Biochemist: The target is an RNA-binding protein from Nitrospirota, possibly just one domain of it: MCDLKAYVRKNGSEREELLLESVNQVRSEGDEVILRNLFGEEVRVRGLVREVSLVKSRLVVEQV

The starting binder is a nanobody, numbered sequentially along its chain: QVQLVESGGGLVRTGGSLRLSCAASGSASSIGVMKWYRQAPGLQREWIATILNEDVINYASSVEGRFTGSRENEETVYLYLNNLEPEDTAVYYCEVRIRGQSQRYWGQGTQVTVSS

Backbone model:
Amino acid sequence: MCDLKAYVRKNGSEREELLLESVNQVRSEGDEVILRNLFGEEVRVRGLVREVSLVKSRLVVEQV
Amino acid sequence: QVQLVESGGGLVRTGGSLRLSCAASGSASSIGVMKWYRQAPGLQREWIATILNEDVINYASSVEGRFTGSRENEETVYLYLNNLEPEDTAVYYCEVRIRGQSQRYWGQGTQVTVSS
Repeated sequence: MCDLKAYVRKNGSEREELLLESVNQVRSEGDEVILRNLFGEEVRVRGLVREVSLVKSRLVVEQV
Repeated sequence: QVQLVESGGGLVRTGGSLRLSCAASGSASSIGVMKWYRQAPGLQREWIATILNEDVINYASSVEGRFTGSRENEETVYLYLNNLEPEDTAVYYCEVRIRGQSQRYWGQGTQVTVSS
């Protein structure tokens, strides 16, 4: 299992913030993306998943 | 290098409240996400809260509704502990990330002791 890192970026910004490591669950509920990692941390972000790269072990959520 | 200082811990009775703070110092102009953890004696460190900005703040279910996080600025976060119970007794740690980096920075911790 890759160490999937979730980043968040505000709409209109080039800056990414590393939000969560070891992500093993990504869900969408309404206008939110819910991220959960192997250690039980859970983060909810109002936004959209804009990138998932298995090669780079990363995903990016654009916050609205 | 970033140095973290947690403060605000202490001895408080059941039902009491405390405000913890975490302040980054040194080269802190690019502080990203800040998180709170705690570790009780004999237990593994437990994630409590993640604070990125006013719109992205999340809590562990064990403390949701009782603890409230806030971010004063890029370098400083608070954790308001309300309705404290003896099982909240732990050393509380702050963890930060520098924007664009994966390295974690930890503080020394601040002791919270809740008496019955």

How does it sit?

Structural biologist: Mostly against the target's strands. Binder K35, Y37 and W47 gather around target E41, CDR2 lies across target E17, L19 and V43, and arginines in CDR3 pair with target E17 and E21. All structures and outcomes here are computational predictions, judged at the interface, rather than measurements.

Biochemist: The first trial changes the binder with G32N in CDR1 and L52N in CDR2. What happens?

Structural biologist: It ranks worse, so the starting design remains our template, the best so far. G32 grazes target E17 and L52 packs against it, but the variant cannot be placed reliably. Crowding at 32 or lost nonpolar surface at 52 could be responsible.

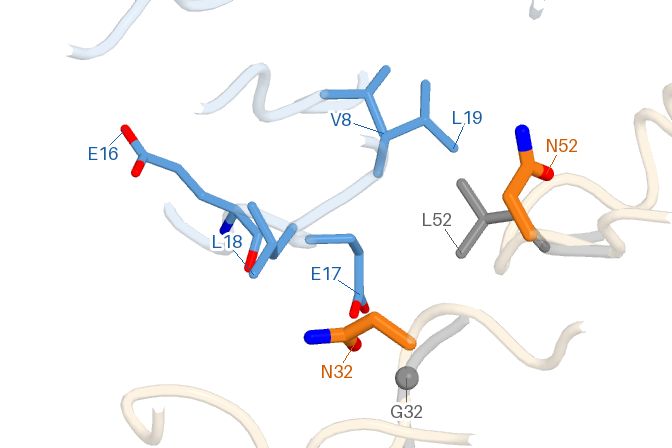
G32N and L52N laid onto the earlier pose near target V8, E17 and L19, with old side chains gray, new ones orange and target residues blue. In every panel, a dashed line is a polar contact in that particular model; the text follows the consensus of the predictions, so the two can differ.

Biochemist: What about R99H and S102E, both in CDR3?

Structural biologist: Predicted binding is improved, and both enter the template. R99 pairs with target E17 but sits near the likewise positive R15. Histidine, usually neutral, still packs on both and hydrogen-bonds to the target's E16 backbone, plausibly easing repulsion. E102 rests against target K5 and L18, which serine only brushes, although it lies near negative E21. Either change could supply the gain.

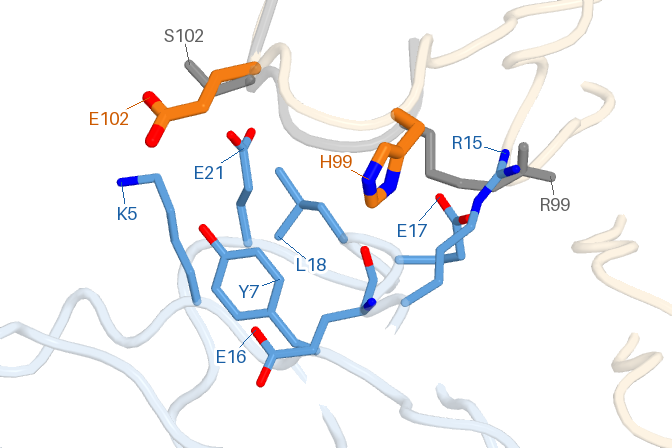
R99H and S102E beside target K5, R15, E16, E17, L18 and E21.

Biochemist: And N53D in CDR2 with I98M in CDR3?

Structural biologist: The pair is predicted to be harmless, with no gain, and is not kept. D53 forms a salt bridge with target K10, which asparagine scarcely reaches, while M98 just brushes target E17. Binder E102 shifts from target K5 toward Y7, and H99 loses its backbone partner, so gains and losses may cancel.

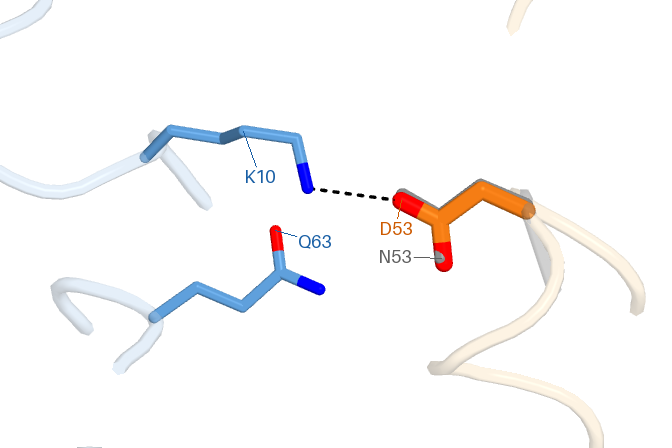
N53D with target K10 and Q63.

Biochemist: How does D55N in CDR2 fare alongside E102D?

Structural biologist: It ranks lower. Position 55 hardly meets target Q63 either way. The shorter D102 makes a salt bridge with target K5 but stops packing on K5 and L18, and remains near E21. I infer that glutamate's length matters as well as its charge, though D55N may contribute.

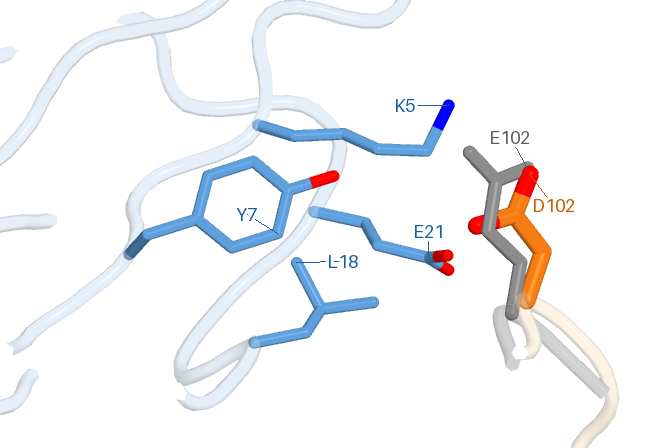
E102D among target K5, Y7, L18 and E21.

Biochemist: Next, I31D in CDR1 and N58H in CDR2?

Structural biologist: They are expected to reduce affinity greatly. In the template, the I31 backbone bonds to target R15, while N58 lies against target V43 and R44 and bonds to the R44 backbone. No dependable pose emerges for the variant. Histidine may be too bulky against that strand, or aspartate may unsettle CDR1.

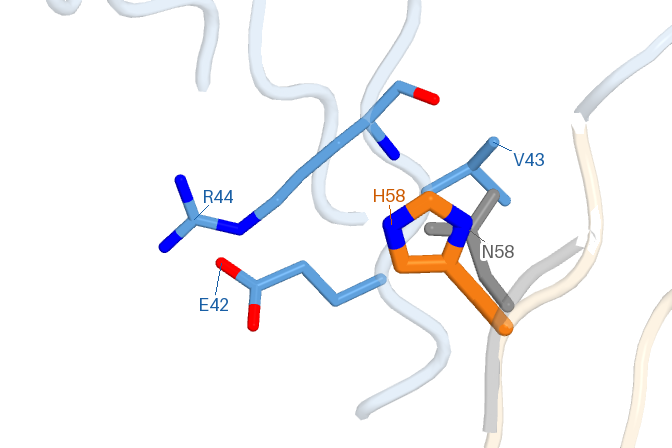
N58H beside target E42, V43 and R44.

Biochemist: What of S30G in CDR1 with N58S?

Structural biologist: This ranks better and becomes the template. Serine at 58 keeps the target V43 packing and R44 backbone bond, so a small hydroxyl-bearing side chain seems sufficient. Position 30 still only skims target R15, but binder H99 gains a hydrogen bond to that arginine. Glycine might let the loops settle differently, though neither change is isolated.

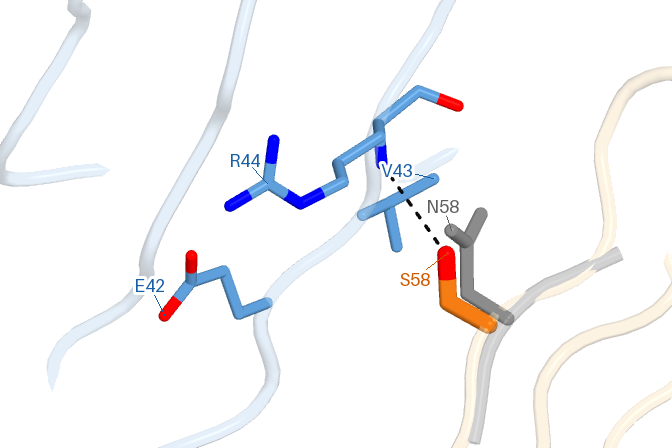
N58S beside target E42, V43 and R44.

Biochemist: Then V56T in CDR2 and R104K in CDR3?

Structural biologist: Together they are predicted to be harmful. Threonine keeps valine's packing on target V45 and adds a hydrogen bond to Q63, while either residue at 104 is only marginally in touch with target E21. Elsewhere, some contacts form, but binder H99 loses its bonds to target R15 and E16, and R97 stops packing on E21. Those losses may outweigh the additions.

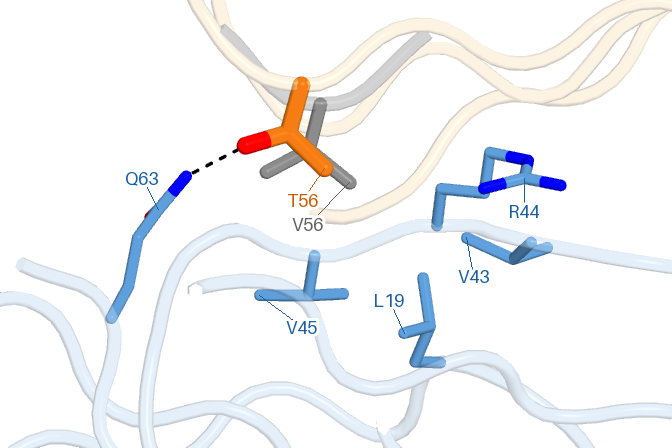
V56T near target V43, V45 and Q63.

Biochemist: Suppose G30S and H99R restore the original residues, together with L52Y?

Structural biologist: That ranks far worse. Y52 packs on target V8 as well as E17, and S30 makes no lasting contact. R99 regains its salt bridge to target E17 but lacks histidine's contacts with R15 and E16. This fits histidine being better suited to that mixed-charge loop, although tyrosine's bulk or the loss of glycine could also matter.

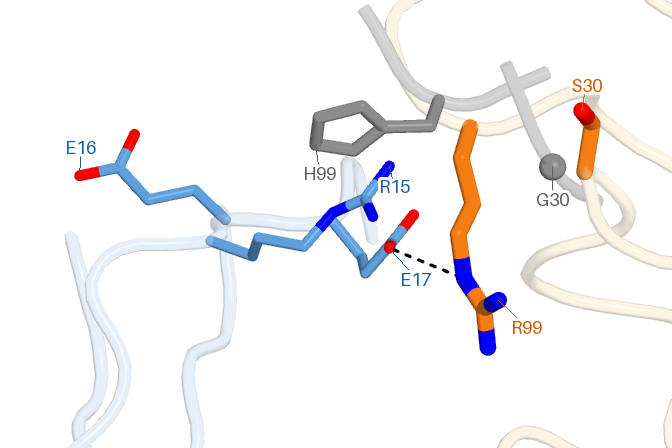
H99R and G30S with target R15, E16 and E17.

Biochemist: What do S29F in CDR1, S58P and R97K in CDR3 do?

Structural biologist: Predicted binding is sharply reduced, and the variant has no trustworthy placement. Proline cannot donate the hydrogen bond that S58 offers the target's R44 backbone. Lysine may not reproduce R97's packing and salt bridge with target E21, and phenylalanine adds bulk near target R15. Any of these could contribute.

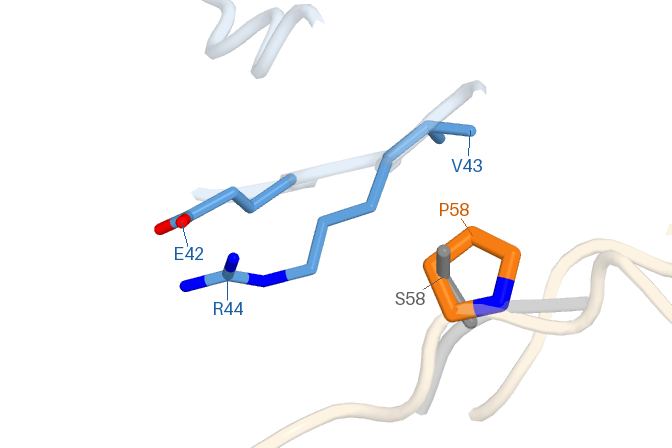
S58P laid onto the earlier pose beside target E42, V43 and R44.

Biochemist: How about combining N53D, V56T and I98M?

Structural biologist: The combination is expected to enhance affinity, and all three join the template. D53 pairs with target K10, and both D53 and T56 hydrogen-bond to target Q63, with T56 still against V45. M98 only grazes target E17, though the binder's G100 backbone now bonds to it. These changes brought no gain in their earlier groupings, so the shared Q63 partner may make 53 and 56 work better together. The accompanying residues also differ, which leaves that uncertain.

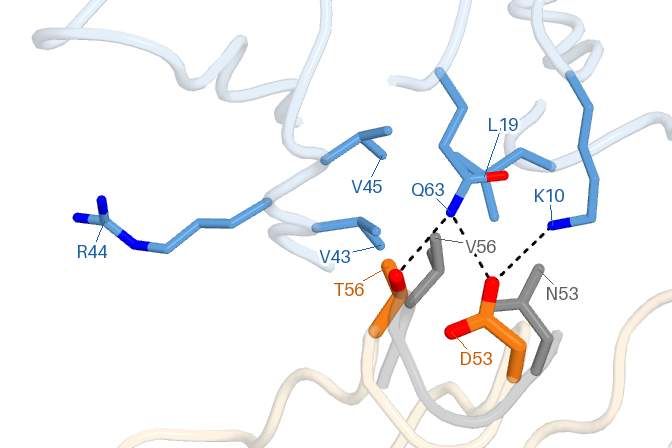
V56T and N53D with target K10, V45 and Q63.

Biochemist: What follows from Q101A and Q103E in CDR3?

Structural biologist: Predicted binding is essentially unchanged, and the template stays. Neither glutamine holds a steady contact. A101 merely skims target L18 and E103 engages nothing, so these side chains appear to contribute little.

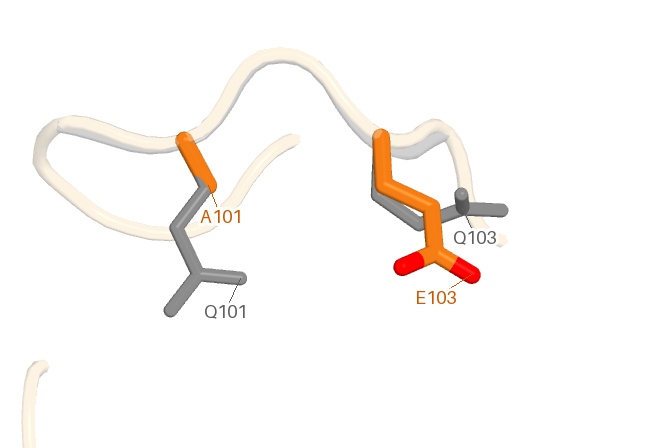
Q101A and Q103E, with no target residue close enough to be drawn.

Biochemist: And Q101A and Q103E with R104K added?

Structural biologist: That ranks level with the template. R104 has a salt bridge to target E21 in this template, which lysine largely gives up, and binder E102 loses its packing on target L18. The contacts don't explain why this costs so little, though binder R97 also pairs with E21.

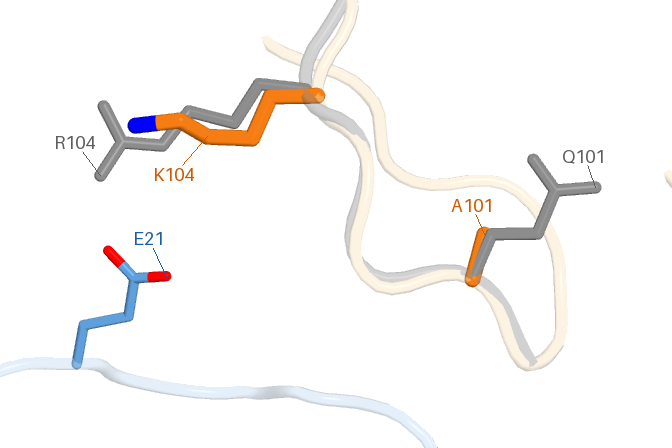
R104K and Q101A with target E21.

Biochemist: What if R104K comes with M34A in CDR1?

Structural biologist: They are predicted to be harmless, without earning a place. Neither methionine nor alanine at 34 engages the target. K104 again falls short of pairing with target E21, while binder L52 picks up packing on target E17. The salt bridge from 104 looks dispensable.

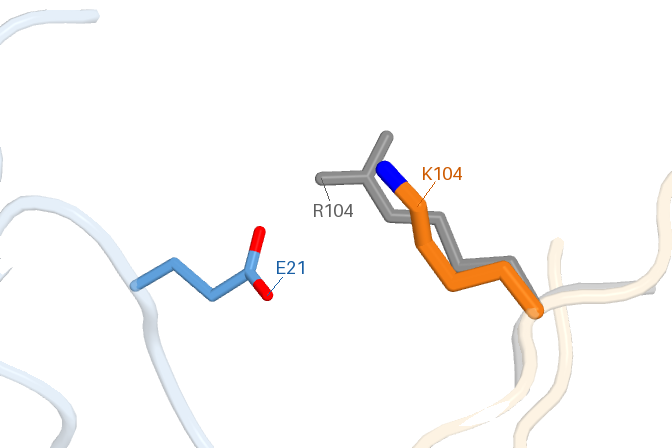
R104K beside target E21.

Biochemist: Now K35Y in CDR1 and E102R?

Structural biologist: These are predicted to be very harmful. Y35 bonds to the target backbone at L18 and L19 but loses lysine's salt bridge with E41. R102 keeps packing on target L18, yet abandons Y7 and puts a positive charge beside K5, glutamate's former partner. Binder R104 now pairs with target E41, apparently without compensating. Disrupted charge matching is a likely cause, at either position or both.

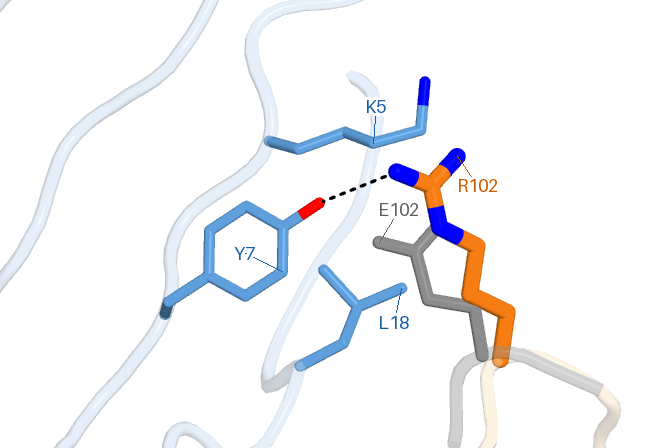
E102R with target K5, Y7 and L18.

Biochemist: How do A28D in CDR1, D55E and R104K compare?

Structural biologist: They rank neither higher nor lower, so nothing is carried forward. Positions 28 and 55 have no stable target partner before or after, which probably explains their tolerance. K104 once more loosens the contact with target E21, and binder L52 gains packing on E17.

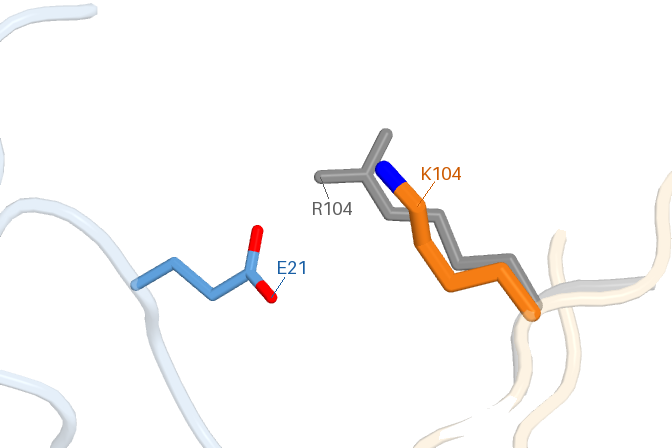
R104K with target E21.

Biochemist: What about G32Y, D53I and S58D?

Structural biologist: The variant ranks much lower, with no reliable pose to inspect. Isoleucine cannot make D53's polar contacts with target K10 and Q63. Aspartate lacks the hydroxyl that S58 presents to the target's R44 backbone, and tyrosine may crowd the space near target E17. The blame cannot be divided among them.

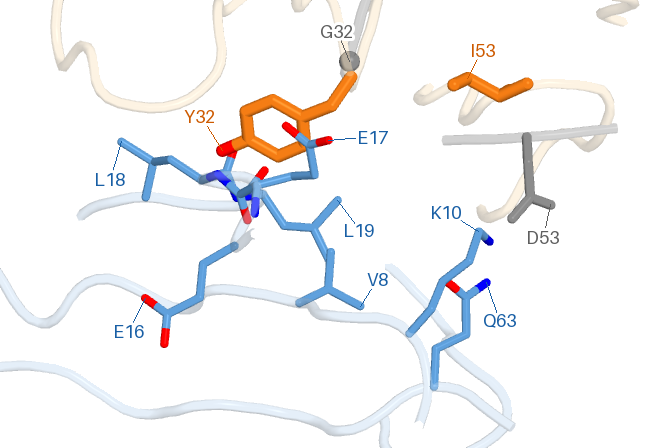
G32Y and D53I laid onto the earlier pose near target K10, E17 and Q63.

Biochemist: And T56N with G100N and E102M?

Structural biologist: Predicted binding is greatly reduced. N56 stays on target V45 but trades Q63 for the R46 backbone, and binder D53 loses its salt bridge to target K10. N100 contacts target R15 and E16 instead of E17. M102 packs on target K5 and L18 but lacks the K5 salt bridge and Y7 hydrogen bond. The new contacts seem poor replacements for those polar pairings.

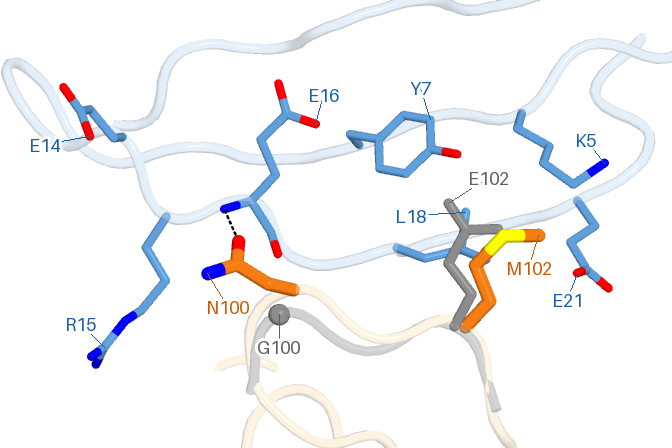
E102M and G100N among target K5, Y7, R15, E16 and L18.

Biochemist: What about just Q101A and R104K?

Structural biologist: Predicted binding is about the same, and the template stands. A101 lightly brushes target L18 and K104 gives up the E21 salt bridge, again suggesting that both positions are peripheral.

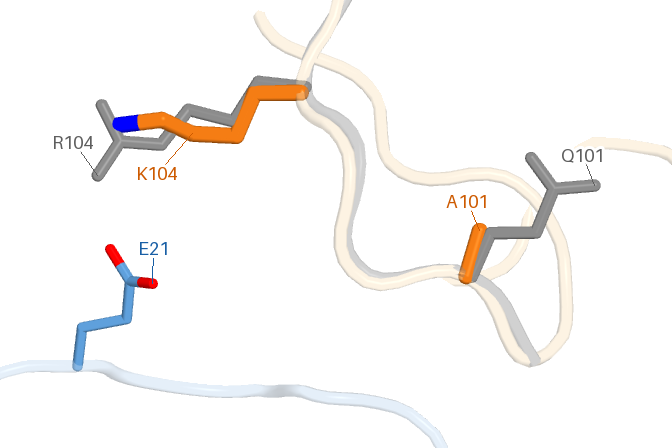
R104K and Q101A near target E21.

Biochemist: Which design is best overall?

Structural biologist: The template from trial 10, carrying S30G, N53D, V56T, N58S, I98M, R99H and S102E. It ranks far better than the start, and its interface is confidently predicted.

Its sequence is: QVQLVESGGGLVRTGGSLRLSCAASGSASGIGVMKWYRQAPGLQREWIATILDEDTISYASSVEGRFTGSRENEETVYLYLNNLEPEDTAVYYCEVRMHGQEQRYWGQGTQVTVSS

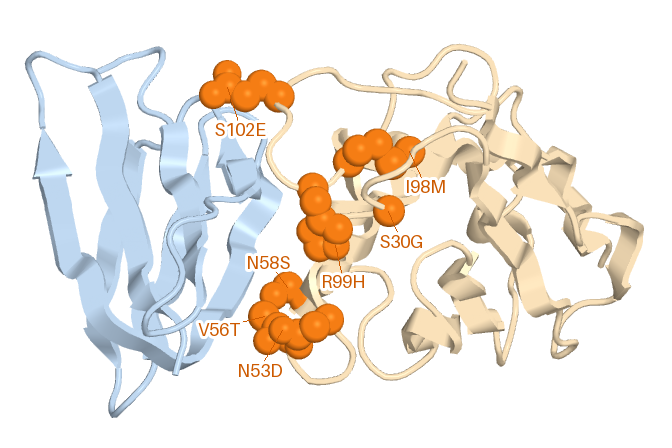
The whole final complex, with the target pale blue, the binder pale orange and side chains that differ from the start as orange spheres.

Biochemist: So what does this target want from a binder?

Structural biologist: The predictions favor matched charges and hydrogen bonds alongside compact packing. Binder K35 pairs with target E41, supported by W47 and T50, while V33 and L52 cover target L19 and V8. In CDR2, they favor an acid at 53 for target K10, threonine at 56 for V45 and Q63, and a small hydrogen-bond donor at 58 for the R44 backbone.

In CDR3, they favor arginine at 97 for target L18 and E21, histidine at 99 between R15 and E17, and glycine at 100, whose backbone meets E17. Glutamate at 102 offers both charge and reach for target K5, Y7 and L18. Binder positions 28, 34, 101 and 103 tolerate the changes tried, and 104 accepts lysine in this design.

The things to avoid are larger residues at 32, histidine, proline or aspartate at 58, a shorter, neutral or positive replacement for E102, and loss of the charges at 35 or 53. These are inferences, since every trial changes several positions together.